Designing a minibinder against a DUF6917 domain-containing protein

The site on this Actinomycetes DUF6917 domain-containing protein mixes arginines, acidic side chains, exposed backbone and hydrophobic patches, mostly in loops. A binder must cover the greasy parts while compensating polar groups for the water they lose.

Target sequence: MTSSFSLPAAPPSLDSGLHENGAKRAVRGTLVKVLLHERTDRGMVLEPFAARCVRRGEVHELLTTDRWTDVPGARVDRVGFLGFVELDLGGVVDRGDTVLIGGEPVGTVLGFDGCHLPNHYNIVIHSPRLLSGWSLALAPETPVVFAPAG

Starting minibinder, 69 residues: DLDRLLRSGRYIDVEEYTNRNGDIVSLVFYRPQIIIRDGRRYFVEPVSIYVNGRLVQEIIQVTDLDRRR

This is the structural model for those sequences.
């Protein structure tokens, strides 16, 4: 590893270069744990970036919110917890990706919350109503897909 | 050059796939780090992006660990 990597002068609002190579591959994973509850006072803050490169074997948390926003740093209080996904095929997860669980659309990626880093990202999904592992009757071993929009 | 990088062993993993245009995309992941700048902690995840073996982008995925939560 060379020392060529340096900290950017300011956090980017978007990782704009992640889309330049044509339509990306869907990211795929498997639920390894299901979460059943909802909160209306979670107090999350959306990270100012819209995309992350992820690799196979990473485990990330999935949750839904029924509040749409395009403001970086927006507070997210209303959440339904889905569970943890282990990635089987990595790539790029982008705001606007359609999230499919068991082949069924759940919502679209709204963004990320990093409060649990370096352990994992919270991948925040917008859906018209709060959805949890309980409300969707999710089970472990259910496949998850982050499909490119359009 | 991707072949030279892969022989060097300096990365931790590679995600490689064929995109819908038929190009081979390689995401080369390096060891994440926590870096301190101006008293703030940053989680840093460097990634190099190759298309058909040619480096097209070096990115640093940065998350401010001390941003108000």

All structures and outcomes here are computed predictions, not laboratory measurements. The binder meets the target mainly through its strands: the first lies by target R25, R55 and R56, while the fourth and fifth reach target C53 and L117. Each variant is made from and compared with the baseline, the best design so far. Replacements are always in the binder.

Q61->E + L65->W makes predicted binding much weaker. In the baseline, fifth-strand Q61 rests against target R52 and C53 and hydrogen-bonds to the C53 backbone, while loop residue L65 touches target L117. Glutamate cannot donate a hydrogen bond as glutamine can, and tryptophan may be too bulky, but the variant has no reliable pose to inspect.

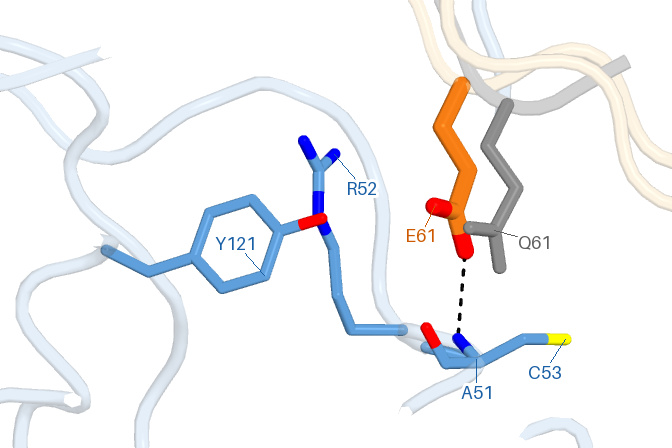
Q61->E near target R52, C53 and Y121, with the old side chain gray, the new one orange and target residues blue. Throughout, dashed lines are the polar contacts of just the one model drawn; some don't hold up in repeat predictions, and the text doesn't count them.

With E15->M + F43->L, predicted binding is far weaker. First-strand E15 forms salt bridges with target R25 and R56 and hydrogen-bonds to the target backbone at R56 and G90, work that methionine cannot do. Fourth-strand F43 covers target L117 and P118. Either loss could explain why the variant cannot be placed confidently.

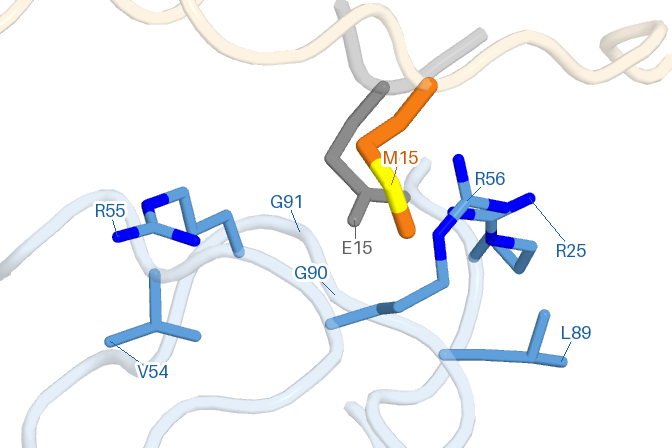
E15->M beside target R25, R56 and G90.

N21->D + R67->K leaves predicted binding about the same. Binder loop position 21 only grazes the target either way. In the binder's tail, lysine keeps the salt bridge to target E47 but loses arginine's hydrogen bonds to the backbone of target V45 and L46, and binder R69 lets go of target E47 and C115. These contacts seem to contribute little. The starting design remains the baseline.

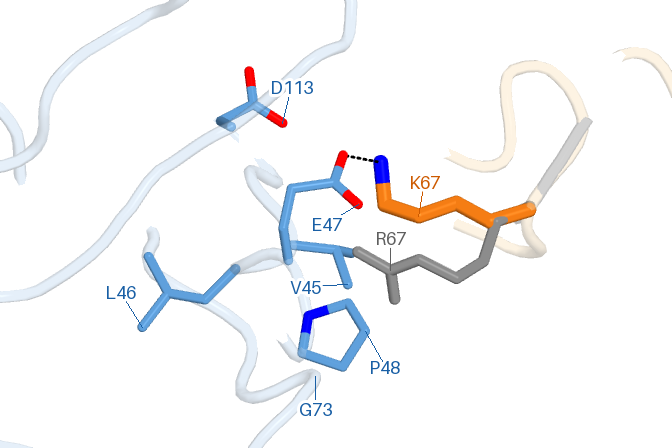
R67->K beside target V45, L46 and E47.

Predicted binding is stronger with N21->D + E45->F. Fourth-strand E45 hydrogen-bonds to target Y121 but sits near the like charge of target E58, whereas F45 merely brushes target R55 and E58. The pose shifts: binder D21 bonds to the backbone of target A23, binder D13 gains a salt bridge to target R55, and binder Y17 reaches target G91, although binder R69 again loses contacts. Since N21->D brings no gain alongside R67->K, relief of charge repulsion is a plausible cause, but E45->F is not tested alone. Both replacements enter the baseline.

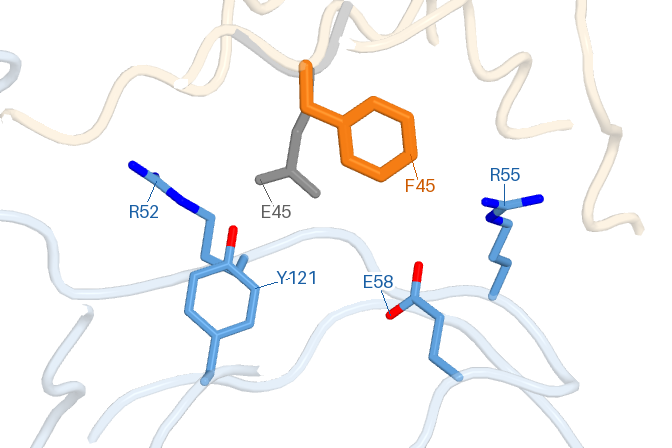
E45->F near target R55, E58 and Y121.

T18->L + D21->S gives much weaker predicted binding. First-strand T18 hardly meets target R25, while D21 holds the backbone of target A23. Serine may not sustain that bond, but no dependable pose emerges, and such light contacts do not explain so large a loss.

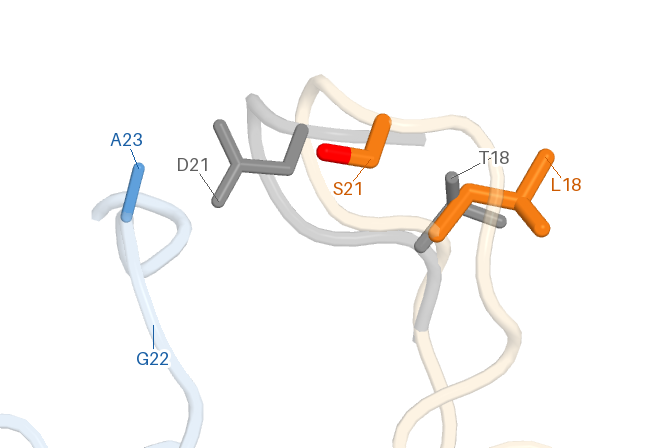
T18->L + D21->S laid onto the earlier design's pose, near target G22 and A23.

For I59->H + R67->L, predicted binding is weaker. Fifth-strand position 59 trades contact with target E20 for target C53. L67 touches target V45 but gives up the salt bridge to target E47 and the hydrogen bond to target L46. Lysine's earlier tolerance suggests that positive charge helps here, though the histidine could also be responsible.

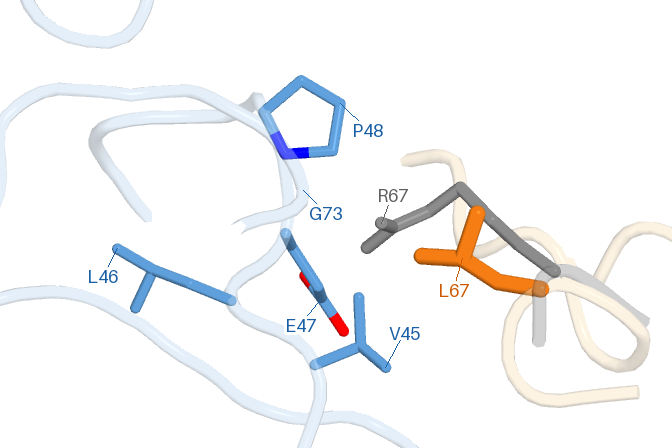
R67->L beside target V45, L46 and E47.

V47->A + V56->Q leaves predicted binding far weaker, with the binder's placement uncertain. Fourth-strand V47 sits against target C53, and alanine would probably leave a gap. Fifth-strand V56 has no consistent target contact, so any effect there may act through the binder's fold.

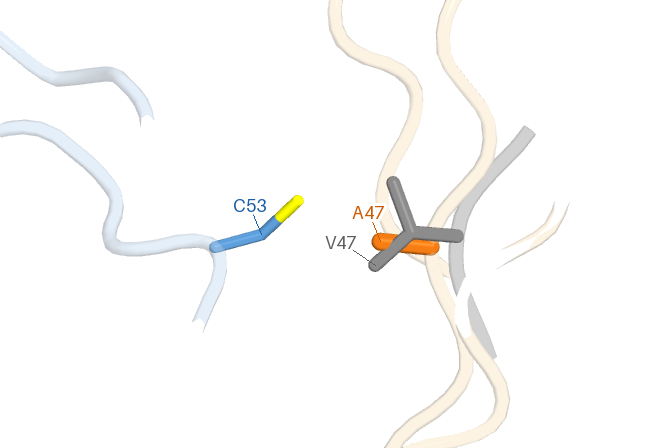
V47->A next to target C53.

Much weaker predicted binding follows F43->A + V47->E. Alanine removes the ring that covers target L117 and P118, and glutamate brings a charge to the nonpolar contact with target C53. Both plausibly spoil hydrophobic packing, though there is no trustworthy pose to confirm it.

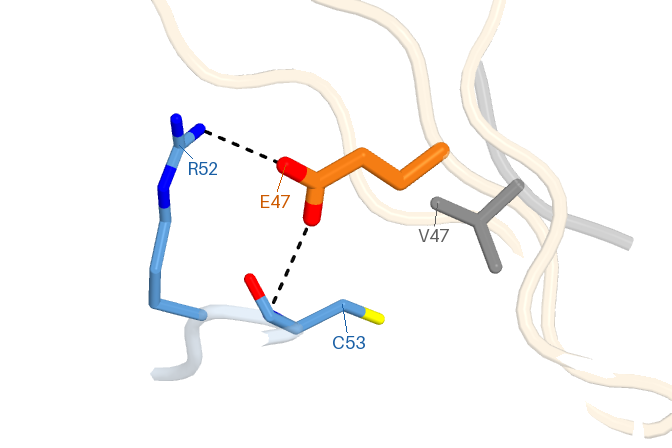
V47->E beside target R52 and C53.

With P46->V + I49->L, predicted binding becomes much weaker. Both lie in the fourth strand, where P46 meets target F5 and I49 skims target E20, N21 and C53. The new contacts are unresolved. Both replacements stay hydrophobic, so side-chain shape or proline's backbone constraint may matter.

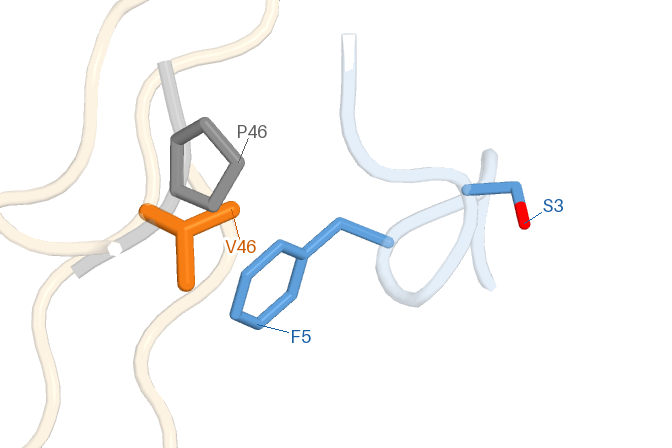
P46->V near target S3 and F5.

P46->L + I60->V also makes predicted binding far weaker, and no clear pose results. Binder P46 and fifth-strand I60 both lean on target F5. Another loss on removing the proline suggests that it is useful, although each variant carries a second change.

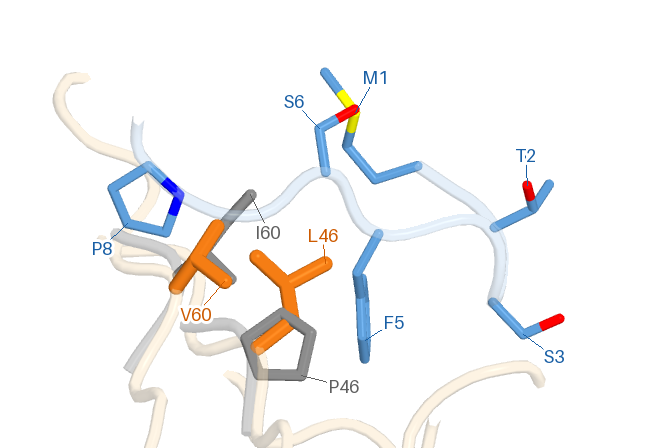
P46->L + I60->V near target S3, F5 and P8.

Predicted binding is weaker for E15->Q + I60->T. T60 still touches target F5. Q15 retains a hydrogen bond to the backbone of target R56 but loses the one to target G90 and the salt bridges to target R25 and R56. Binder D13 and V14 also lose their bonds to target R56. As with methionine, the missing negative charge is a likely cause.

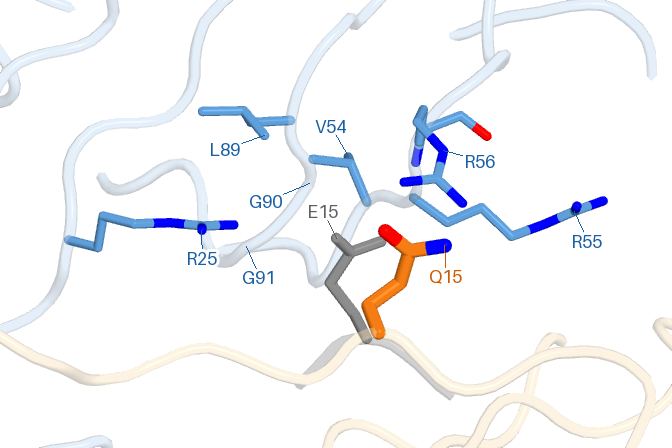
E15->Q among target R25, R55, R56 and G90.

Y30->F + I60->N makes predicted binding stronger. Loop residue Y30 and strand residue I60 both contact target F5 beforehand. Afterwards, F30 has no steady partner and N60 hydrogen-bonds to the backbone of target S4. An amide may suit this exposed backbone better than a hydrocarbon does, but the two effects cannot be separated. Both replacements join the baseline.

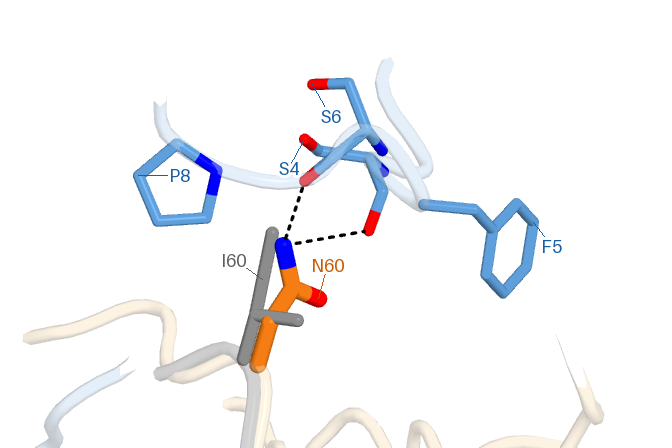
I60->N beside target S4, F5 and S6.

With I59->F + Q61->N, predicted binding is much weaker. Position 59 leaves target L18 for target P12, A51 and C53. The shorter N61 keeps its hydrogen bond to target C53 but no longer packs against it. Binder L27 also loses target C53, and binder R20 loses its backbone bond to target A23. The new ring's contacts may come at the expense of the wider fit.

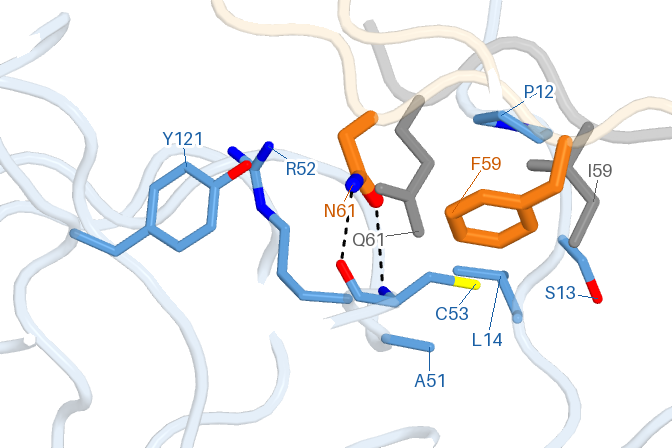
I59->F + Q61->N near target P12, A51, R52 and C53.

N19->Y + T63->F yields far weaker predicted binding and no credible pose. First-strand N19 has only glancing contacts, but fifth-strand T63 nestles against target F49 and L117 and hydrogen-bonds to target R52. Phenylalanine lacks the hydroxyl and may overcrowd this spot.

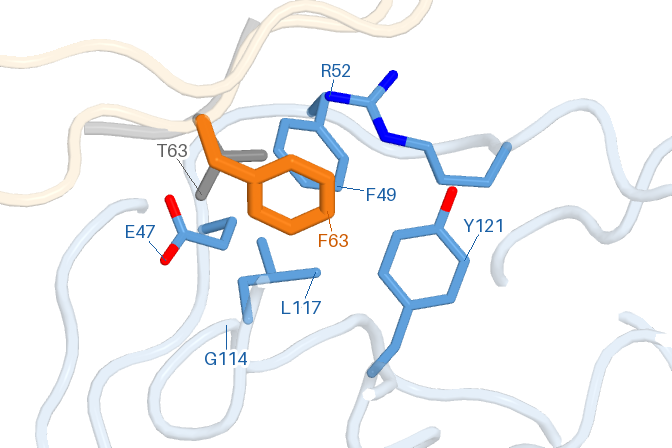
T63->F among target F49, R52 and L117.

Predicted binding turns much weaker with N60->V + Q61->R. Valine has no side-chain group to bond with target S4, and arginine would put a long, positive side chain beside target R52. Both explanations rest on the baseline, since the variant's position is uncertain.

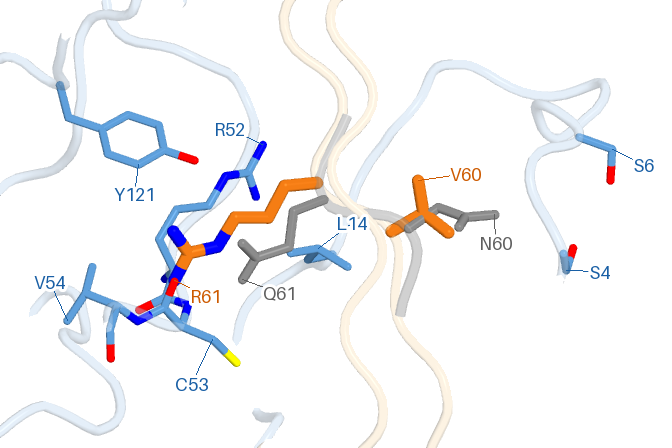
N60->V + Q61->R laid onto the earlier design's pose, near target S4, R52 and C53.

D21->M + L27->A results in far weaker predicted binding, without a settled pose. In this baseline D21 only brushes target A23, whereas second-strand L27 spans target C53 and G91. Alanine probably cannot fill that space, though losing the loop aspartate may also count.

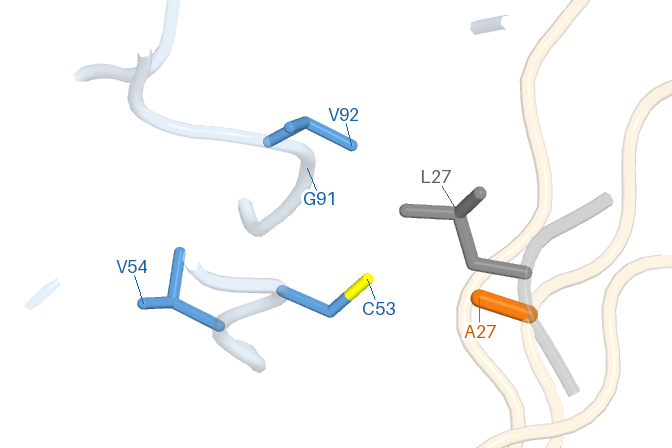
L27->A beside target C53 and G91.

For F29->W + F43->L, predicted binding is much weaker. Second-strand F29 lies across target C53, V54 and R55, where tryptophan may be too large. Leucine again removes the ring facing target L117 and P118. The modelled complex is too uncertain to tell these effects apart.

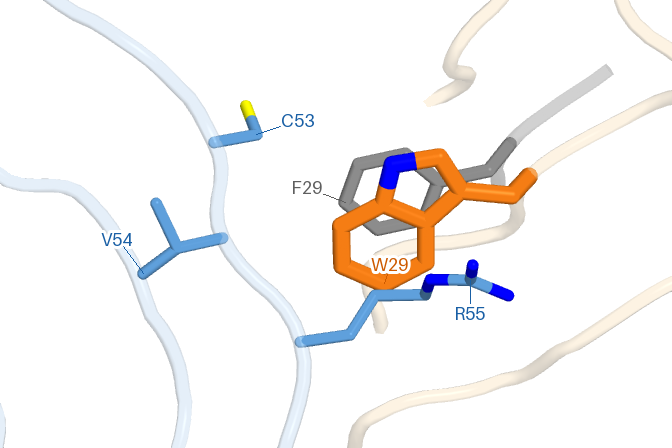
F29->W beside target C53, V54 and R55.

E15->M + Y17->D makes predicted binding far weaker, with no reliable placement. The first strand loses both the glutamate that pairs with target R25 and R56 and the ring that rests on target R25 and G91. An acid at position 17 apparently cannot make up for them.

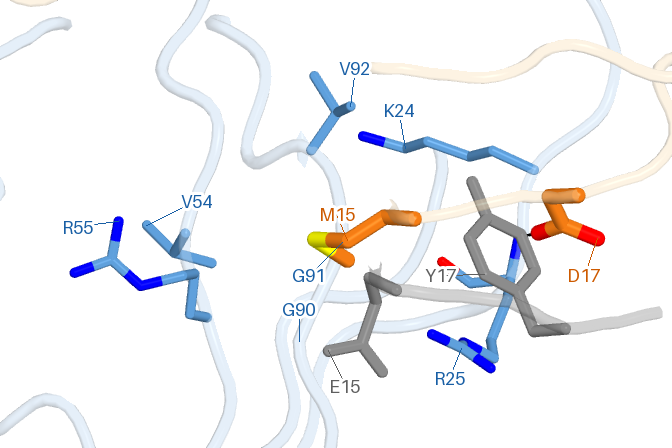
E15->M + Y17->D near target R25, G90 and G91.

With F29->L + I49->A, predicted binding is much weaker. Both side chains shrink near target C53, which F29 covers and I49 scarcely reaches. No convincing pose is found, but thinner hydrophobic cover is a reasonable explanation.

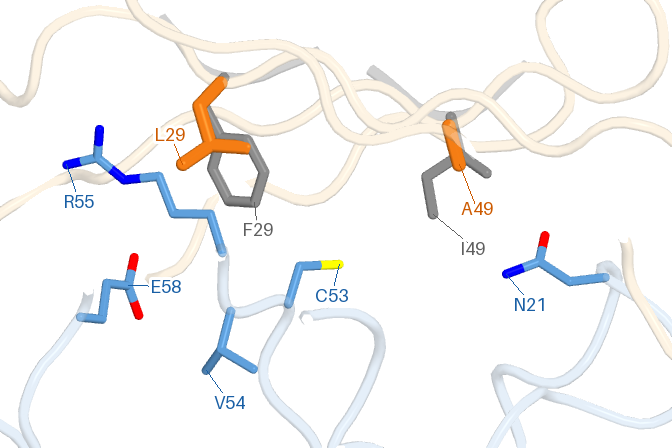
F29->L + I49->A laid onto the earlier design's pose, near target C53, V54 and R55.

The best design overall carries N21->D + Y30->F + E45->F + I60->N, and its predicted binding is much stronger than the starting design's.

Final sequence: DLDRLLRSGRYIDVEEYTNRDGDIVSLVFFRPQIIIRDGRRYFVFPVSIYVNGRLVQEINQVTDLDRRR

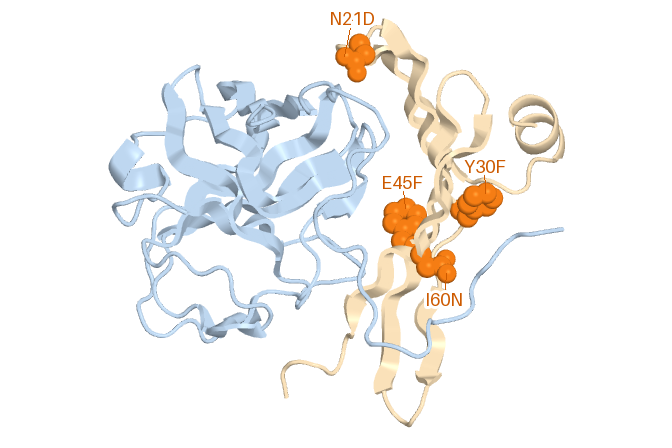
The whole final complex, with the target pale blue, the binder pale orange and side chains that differ from the start as orange spheres.

Because replacements come in pairs, the preferences of individual positions are inferences. At the target's basic patch, the predictions favor acids: binder E15 for target R25 and R56, and binder D13 for target R55, with the ring of binder Y17 alongside. They favor closely fitted hydrophobic side chains at binder L27, F29 and V47 around target C53, an aromatic F43 over target L117 and P118, and proline at binder position 46. Along the fifth strand, they favor neutral polar groups, with binder N60, Q61 and T63 hydrogen-bonding to target S4, C53 and R52 respectively. Binder position 67 accepts either arginine or lysine.

The predictions disfavor an acid at binder position 45 near target E58, an uncharged side chain at binder position 15, and added charge or ill-fitting size around target R52 and C53. Overall, they favor a snug hydrophobic centre bordered by complementary charges and hydrogen bonds to the target's backbone.